# Mutational analysis of a minibinder against an Rrf2 family regulator

The target was an Rrf2 family transcriptional regulator from Eubacteriales Family XIII. Incertae Sedis. Its binding site combined a glutamate-rich helix with a neighbouring surface of strands, loops and helices.

Target sequence: MKISTRGRYAIREMVDLAQHGDNNYTPLKEIAERQDISEKYLESITKVLVREGLLIGKRGKNGGYKLSRDPYAYTVWDVLSILEADDLAPVACLEPDSEKCPRADKCPTVSMWKEWGHLTEEYFSSITIGQLADLPQPFFEGAYI

Starting sequence of the 71-residue minibinder: GLEEEKEKLRRKFEASARENRRKHAKRAREILKRAQEEGEPEEGAAEAASLDKEFLAFMAEQREKLERALQ

Structure prediction before any mutation:
């Protein structure tokens, strides 16, 4: 399992808004500049986050984006499950829309994959955007999130 | 053994917690999406905040029940 650039950038955007937004609308250009992400790419992510209710957008000169909820109300899992969709499932038969596994009655490994998926969900659900926003920010050369 | 029974309780709690988180997340998103469509996104945020508070209280209570059962 590999977390995509979209997933990583979505988390960084939400953490940035928690750290710098002060519950006000923040222009997308400001977020893009702070995070060193192209504004066009960030816009594509932001549209998904607004559509799914994680961000609120406002038009106009005082507009921009902000978190829709308290930063501690979002888990990392909430963000990744939206941005990564089926890619978080360890195997195809465990994808959210999967209803049948053609090997279900003879697959000796499905319980193992389910357990790994549950461990992963529990880990990401234990971390909130607010917690990440409150950590010291050692984003120097050689350190990535 | 006793440790095996405790582990079964933890796994049952974790499964229930996952389902409850999924249901809550879906409900909060539906409220926020509907409010956005109606042009009232900040009112939706307030409603979702109320649900977040109830959910966190419920989950804290369930975790406390687990901790007592594990003693």
């Amino acid at each position: 399992m590999k977390i995509s650039t979209r997933g990583r950038y979505a988390i960084r955007e939400m953490v940035d808004l928690a750290q710098h937004g002060d519950n006000n609308y923040t222009p997308l250009k400001e977020i893009a500049e702070r995070q060193d992400i192209s504004e066009k790419y960030l816009e594509s992510i932001t549209k998904v986050l607004v559509r799914e209710g994680l961000l609120i957008g406002k038009r106009g000169k005082n507009g921009g984006y902000k978190l829709s909820r308290d930063p501690y109300a979002y888990t990392v899992w909430d963000v990744l499950s939206i941005l990564e969709a089926d890619d978080l499932a360890p195997v195809a038969c465990l994808e959210p829309d999967s209803e049948k596994c053609p090997r279900a009655d003879k697959c000796p490994t499905v319980s193992m994959w389910k357990e790994w998926g549950h461990l992963t969900e529990e880990y990401f659900s234990s971390i909130t955007i607010g917690q990440l926003a409150d950590l010291p920010q050692p984003f120097f050369e050689g350190a990535y999130i | 053994g006793l440790e095996e029974e405790k582990e079964k309780l933890r796994r049952k709690f974790e499964a229930s917690a996952r389902e409850n988180r999924r249901k809550h997340a879906k409900r909060a998103r539906e409220i926020l999406k509907r409010a956005q469509e109606e042009g009232e996104p900040e009112e939706g945020a307030a409603e979702a905040a109320s649900l977040d508070k109830e959910f966190l209280a419920f989950m804290a209570e369930q975790r406390e029940k687990l901790e007592r059962a594990l003693q």

Initially, binder helix 1 presented arginines to target E115, E121 and E122 and continued past target E52 and G53, while helix 2 met target I56, K66 and R69. All structures and outcomes here were computed rather than measured, and real binding may differ.

## 1. D52T

The D52T substitution reduced predicted affinity for the target, and the starting design was kept. In binder helix 2, D52 had formed a salt bridge with target R69. Threonine cannot supply that negative charge, a likely reason for the loss, although the variant could not be placed reliably on the target.

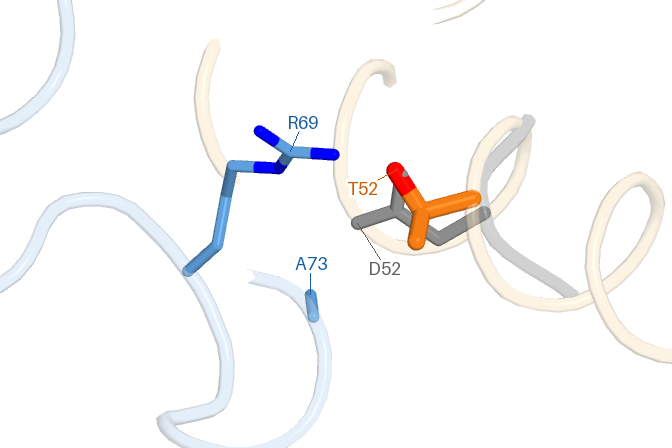
D52T overlaid on the earlier pose, with the old side chain in gray, the new one in orange and target R69 and A73 in blue. Only one of the repeated predictions is pictured each time, with dashes for its possible hydrogen bonds; the text follows the consensus of the predictions, so the two can differ.

## 2. R21Y and A28L

Compared with the starting design, R21Y and A28L in helix 1 produced much looser predicted binding and were discarded. Binder R21 had hydrogen-bonded to target S125, while A28 had grazed target R69. No dependable complex was obtained, so a lost hydrogen bond and crowding by leucine both remained possible causes.

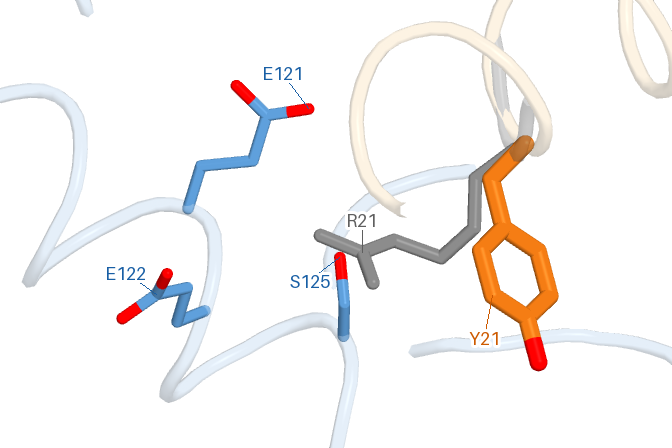
R21Y superimposed on the earlier pose, beside target E121, E122 and S125.

## 3. E14R and K33V

In the E14R/K33V variant, the modelled interaction was strengthened, making this the best design so far. Binder E14 in helix 1 had placed a negative charge beside target E122, whereas arginine kept the packing and formed a salt bridge. Farther along the helix, V33 still rested against target E52 but lacked the lysine's salt bridge. Turning repulsion into attraction was a plausible benefit, although neither mutation was tested alone.

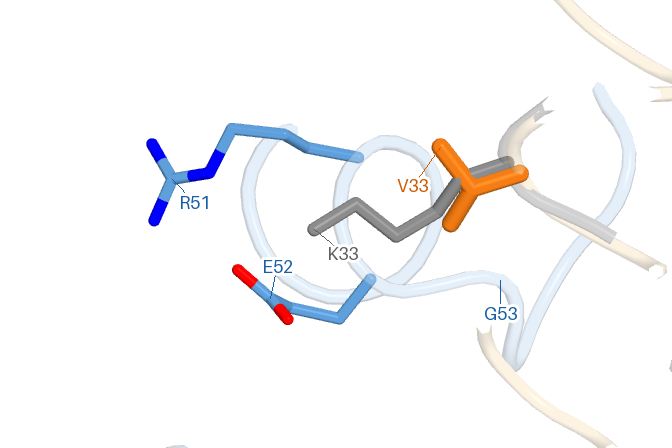
K33V beside target R51, E52 and G53.

## 4. R14E and R18K

The R14E and R18K substitutions greatly reduced predicted affinity and were not kept. Binder R14 had paired with target E122, and R18 had hydrogen-bonded to target H118 while lying against E121. The variant's position was uncertain, but glutamate presumably restored the repulsion, and the shorter lysine may not have reproduced the arginine's contacts.

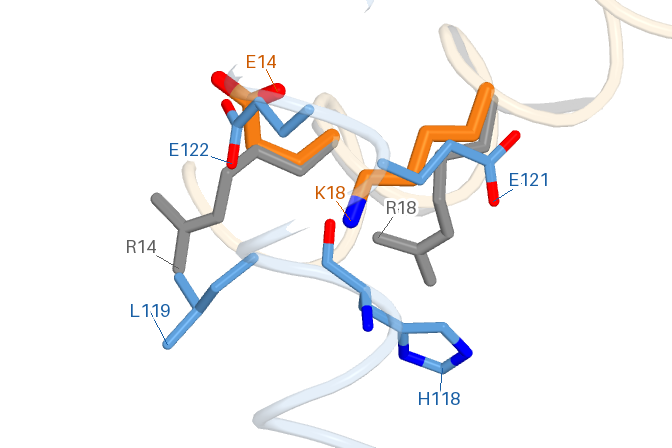
R14E and R18K overlaid on the earlier pose, with target H118, L119, E121 and E122.

## 5. E42A and D52I

Relative to the best design so far, E42A and D52I produced much looser computed binding and were dropped. In helix 2, binder E42 had formed a hydrogen bond with target Y25 and a salt bridge with K66, while binder D52 had paired with target R69. Removing both carboxylates probably cost this helix its electrostatic anchoring, though no trustworthy arrangement emerged to confirm it.

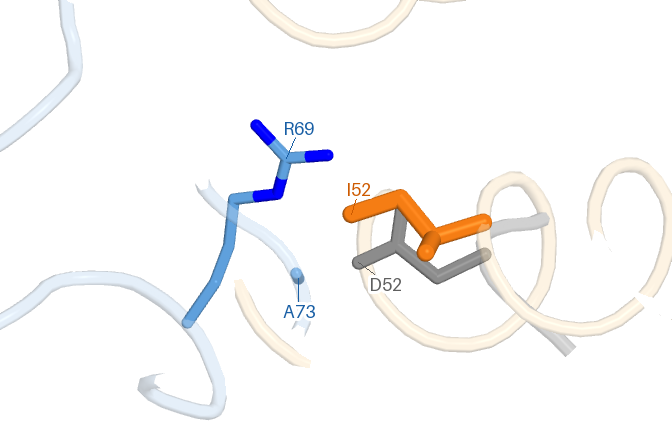
D52I laid onto the earlier pose, near target R69 and A73.

## 6. R18N and A45Q

In the R18N/A45Q variant, the predicted interaction was strengthened, and both mutations were carried forward. Binder A45 in helix 2 had scarcely reached target I56 and S68. Glutamine packed against both and hydrogen-bonded to target K66 and the backbone of L67 and S68. In helix 1, N18 gave up the arginine's contacts with target H118 and E121.

Filling the space at position 45 may have outweighed that loss. However, the mutations were not separated, and other contacts changed too, including a new salt bridge from binder R21 to target D78.

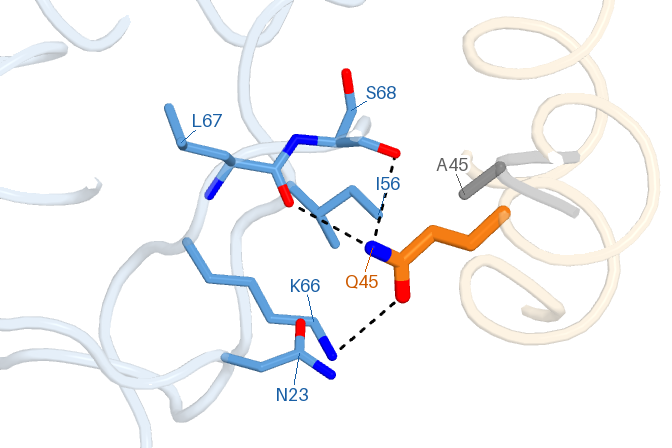
A45Q among target I56, K66, L67 and S68.

## 7. A25K

The A25K substitution was roughly neutral with respect to predicted affinity and was not adopted. Binder A25 in helix 1 had only brushed target R69 and D78, whereas lysine formed a salt bridge with D78 and contacted target I145. The binder also shifted, and its R21 lost the bridge to D78, suggesting that one ion pair had merely replaced another.

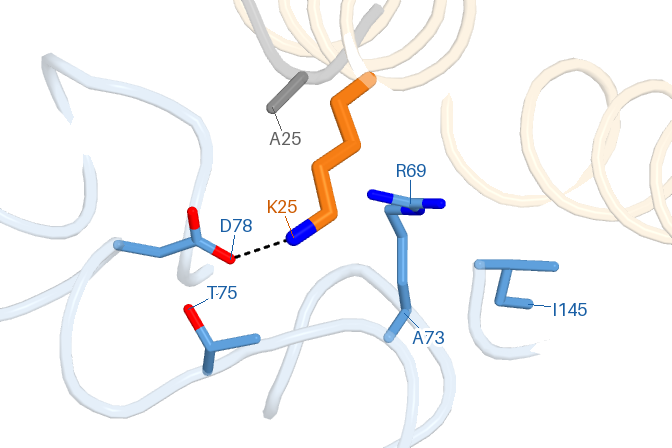
A25K with target R69, T75, D78 and I145.

## 8. R22K and D52V

R22K and D52V produced far looser modelled binding than the best design so far and were set aside. Binder R22 in helix 1 had paired with target E121, and D52 with target R69. Lysine conserved the first charge, but valine removed the second. The result fitted the earlier losses at position 52, although the complex was too uncertain to inspect and R22K may have contributed.

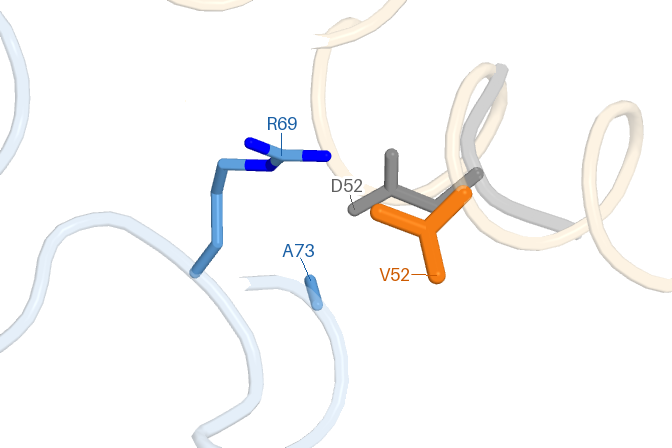
D52V superimposed on the earlier pose, with target R69 and A73.

## 9. Q36M

In the Q36M variant, the computed interaction was strengthened, giving a new best design so far. Late in helix 1, binder Q36 had hydrogen-bonded to the backbone of target G57. Methionine instead packed against target I56, suggesting that a flexible nonpolar side chain better suited this hydrophobic strand residue. Distant changes may also have mattered: binder R14 gained a salt bridge with target E115, while binder R21 lost its bridge to target D78.

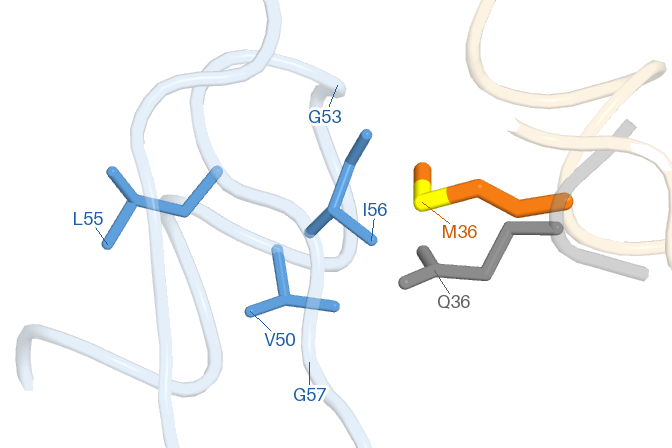
Q36M beside target V50, I56 and G57.

## 10. L32V and Q45M

The L32V and Q45M substitutions enhanced predicted affinity, and both were retained. Binder L32 had contacted target S68 and R69, whereas the smaller valine lay against G53 and S68. Binder M45 gave up a hydrogen bond to the target backbone but extended its packing from target I56 to K66 and S68.

Binder A28 and A48 also came to rest against target R69, and binder E42 regained its salt bridge with target K66. Together, the mutations appeared to let both helices fit more closely around the target's strands and loops.

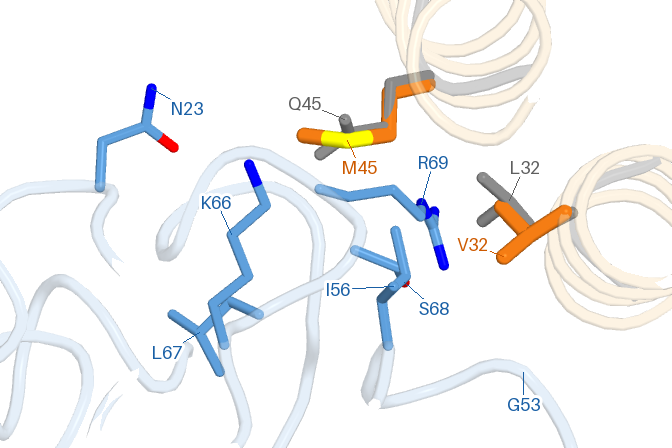
L32V and Q45M with target G53, I56, K66, S68 and R69.

## 11. N18K and M45E

Compared with the best design so far, N18K and M45E produced looser predicted binding and were rejected. Binder N18 had by now acquired a hydrogen bond to the backbone of target H118, and lysine also bonded to that residue. Binder E45 formed a salt bridge with target K66 but lost the methionine's packing. The ion pair may have been poor compensation, although binder R11 and R14 lost packing as well.

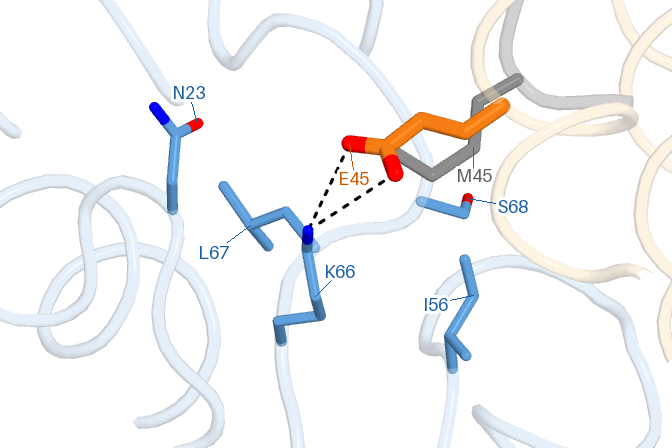
M45E near target I56, K66 and S68.

## 12. V32Q and V33W

In the V32Q/V33W variant, the modelled interaction was greatly weakened, so both valines stayed. Binder Q32 kept the contacts with target G53 and S68 and added I56. Where V33 had made only glancing contact, tryptophan lay against target E52 and hydrogen-bonded to the backbone of R51. These added contacts did not explain the decline.

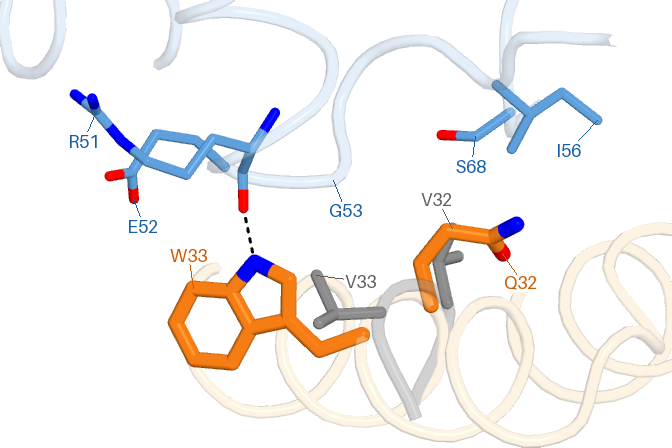
V32Q and V33W beside target R51, E52, G53, I56 and S68.

## 13. A25K and M36S

The A25K and M36S substitutions sharply reduced computed affinity and were discarded. Binder K25 reached beyond the alanine to pack against target D78 and hydrogen-bond to S81, while S36 lost nearly all of the methionine's contact with target I56. Because A25K alone had been neutral in an earlier background, the short, polar serine was the likelier cause. Binder N18, R22 and R29 also lost contacts.

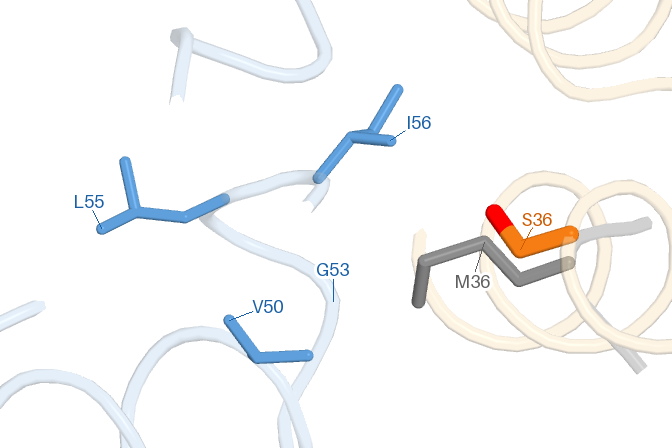
M36S with target V50, G53, L55 and I56.

## 14. R11I and D52F

R11I and D52F produced much looser predicted binding than the best design so far, and neither was kept. Binder R11, early in helix 1, had rested against target E115, and D52 had paired with target R69. The variant had no well-defined placement. Both mutations put hydrophobic groups where charged residues had faced opposite charges, so either could have been responsible.

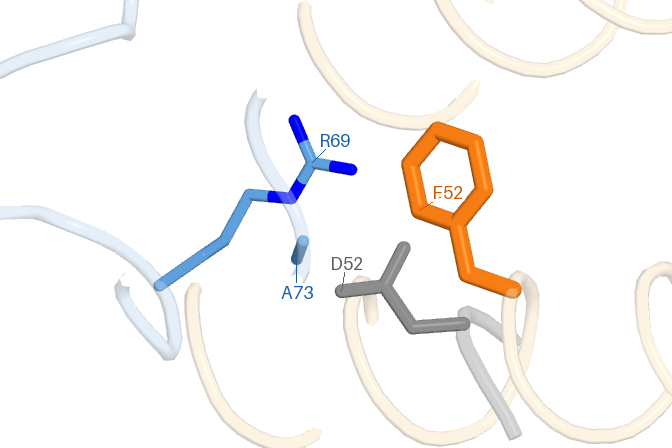
D52F overlaid on the earlier pose, beside target R69 and A73.

## 15. R22F and A48Y

In the R22F/A48Y variant, the predicted interaction was severely weakened, and the pair was dropped. Phenylalanine could not maintain the salt bridge from binder R22 to target E121. In helix 2, A48 already touched target R69 and may have had no room to grow into a tyrosine. Both explanations remained tentative without a reliable model of the complex.

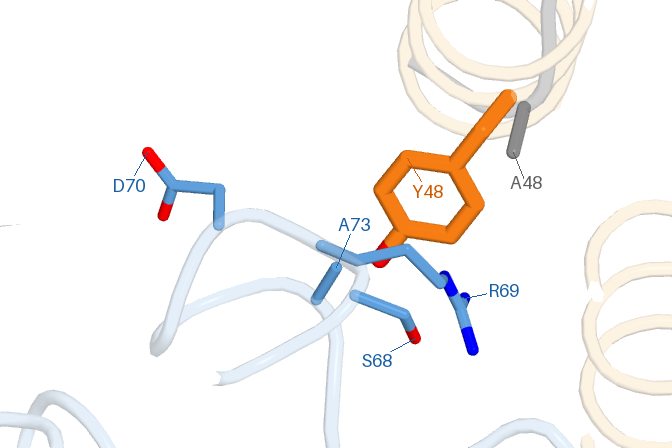
A48Y laid onto the earlier pose, with target S68, R69, D70 and A73.

## 16. N18Y

The N18Y substitution greatly reduced modelled affinity, and asparagine was retained. Tyrosine kept the packing against target E121 and hydrogen-bonded to it, but the bond to the backbone of target H118 disappeared. Binder R11 also lost packing against target E115, as did binder R14 against target H118 and L119. The bulky ring may therefore have disturbed the fit between the opposing helices.

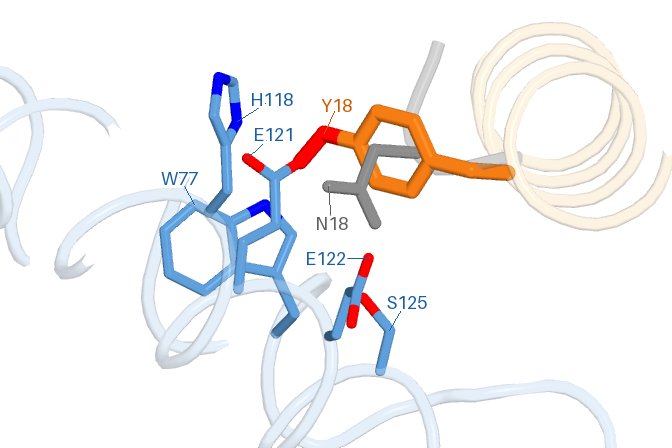
N18Y among target W77, H118, E121, E122 and S125.

## 17. E42Q

Compared with the best design so far, E42Q produced roughly equivalent predicted binding and was not adopted. Binder E42 had formed a salt bridge with target K66, which glutamine only skimmed. This ion pair apparently contributed little, perhaps because its attraction was offset by the cost of shedding water.

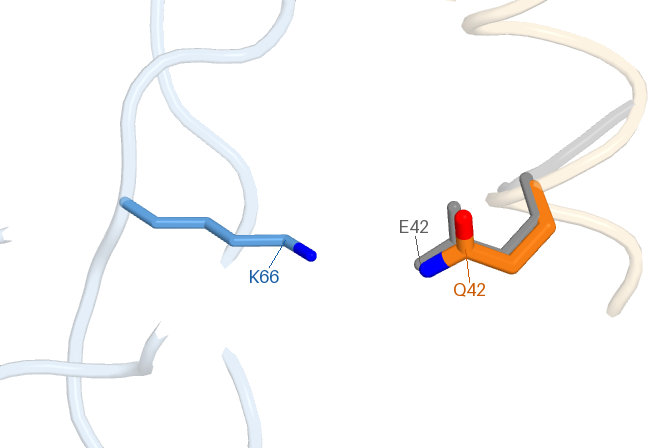
E42Q beside target K66.

## 18. R29M

In the R29M variant, the computed interaction was weakened, so arginine was kept. Binder R29 in helix 1 had packed against target E52, L54 and I82 and hydrogen-bonded to the E52 backbone. Methionine preserved only the contacts with L54 and I82. It seemed to replace the arginine's aliphatic stem but not its polar tip.

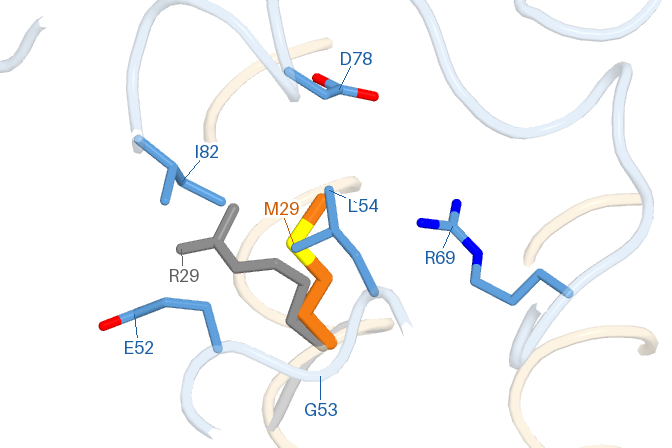
R29M with target E52, L54 and I82.

## The final design and what the predictions favored

The best design overall was variant 10, which carried E14R, R18N, L32V, K33V, Q36M and A45M relative to the start and was predicted to bind far more tightly.

Final sequence: GLEEEKEKLRRKFRASANENRRKHAKRAREIVVRAMEEGEPEEGMAEAASLDKEFLAFMAEQREKLERALQ

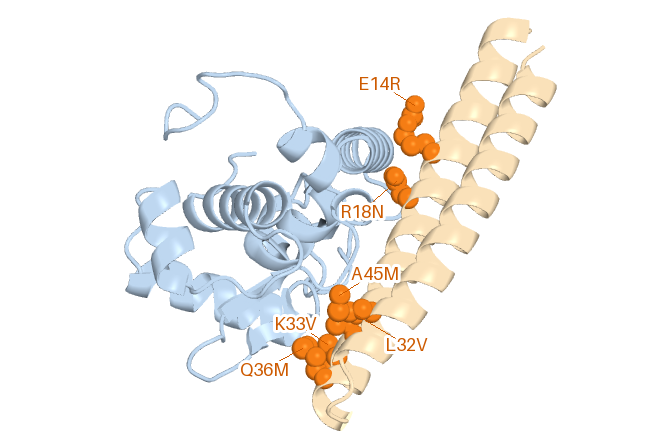
The final complex, with the target in pale blue, the binder in pale orange and side chains that differ from the start as orange spheres.

Along the target's acidic helix, the predictions favored arginines at binder positions 11, 14 and 22, facing target E115, E122 and E121, with a compact asparagine at position 18. Around target I56, they favored methionines at binder positions 36 and 45, accompanied by valine at 32. Binder position 29 was better served by arginine, which offered both packing and a hydrogen bond, than by methionine. Target R69 was best matched by binder D52, with alanines at 28 and 48. Every variant lacking that aspartate fared worse, although only D52T isolated the position. By contrast, the charge at binder position 42 appeared dispensable.

The predictions disfavored tyrosine at binder position 18 and, on the less certain evidence of paired mutations, glutamate at 14 or 45, serine at 36, and bulky replacements at 21, 22, 28, 33 or 48. Overall, they favored complementary charges at the acidic helix and target R69, with flexible nonpolar side chains covering target I56.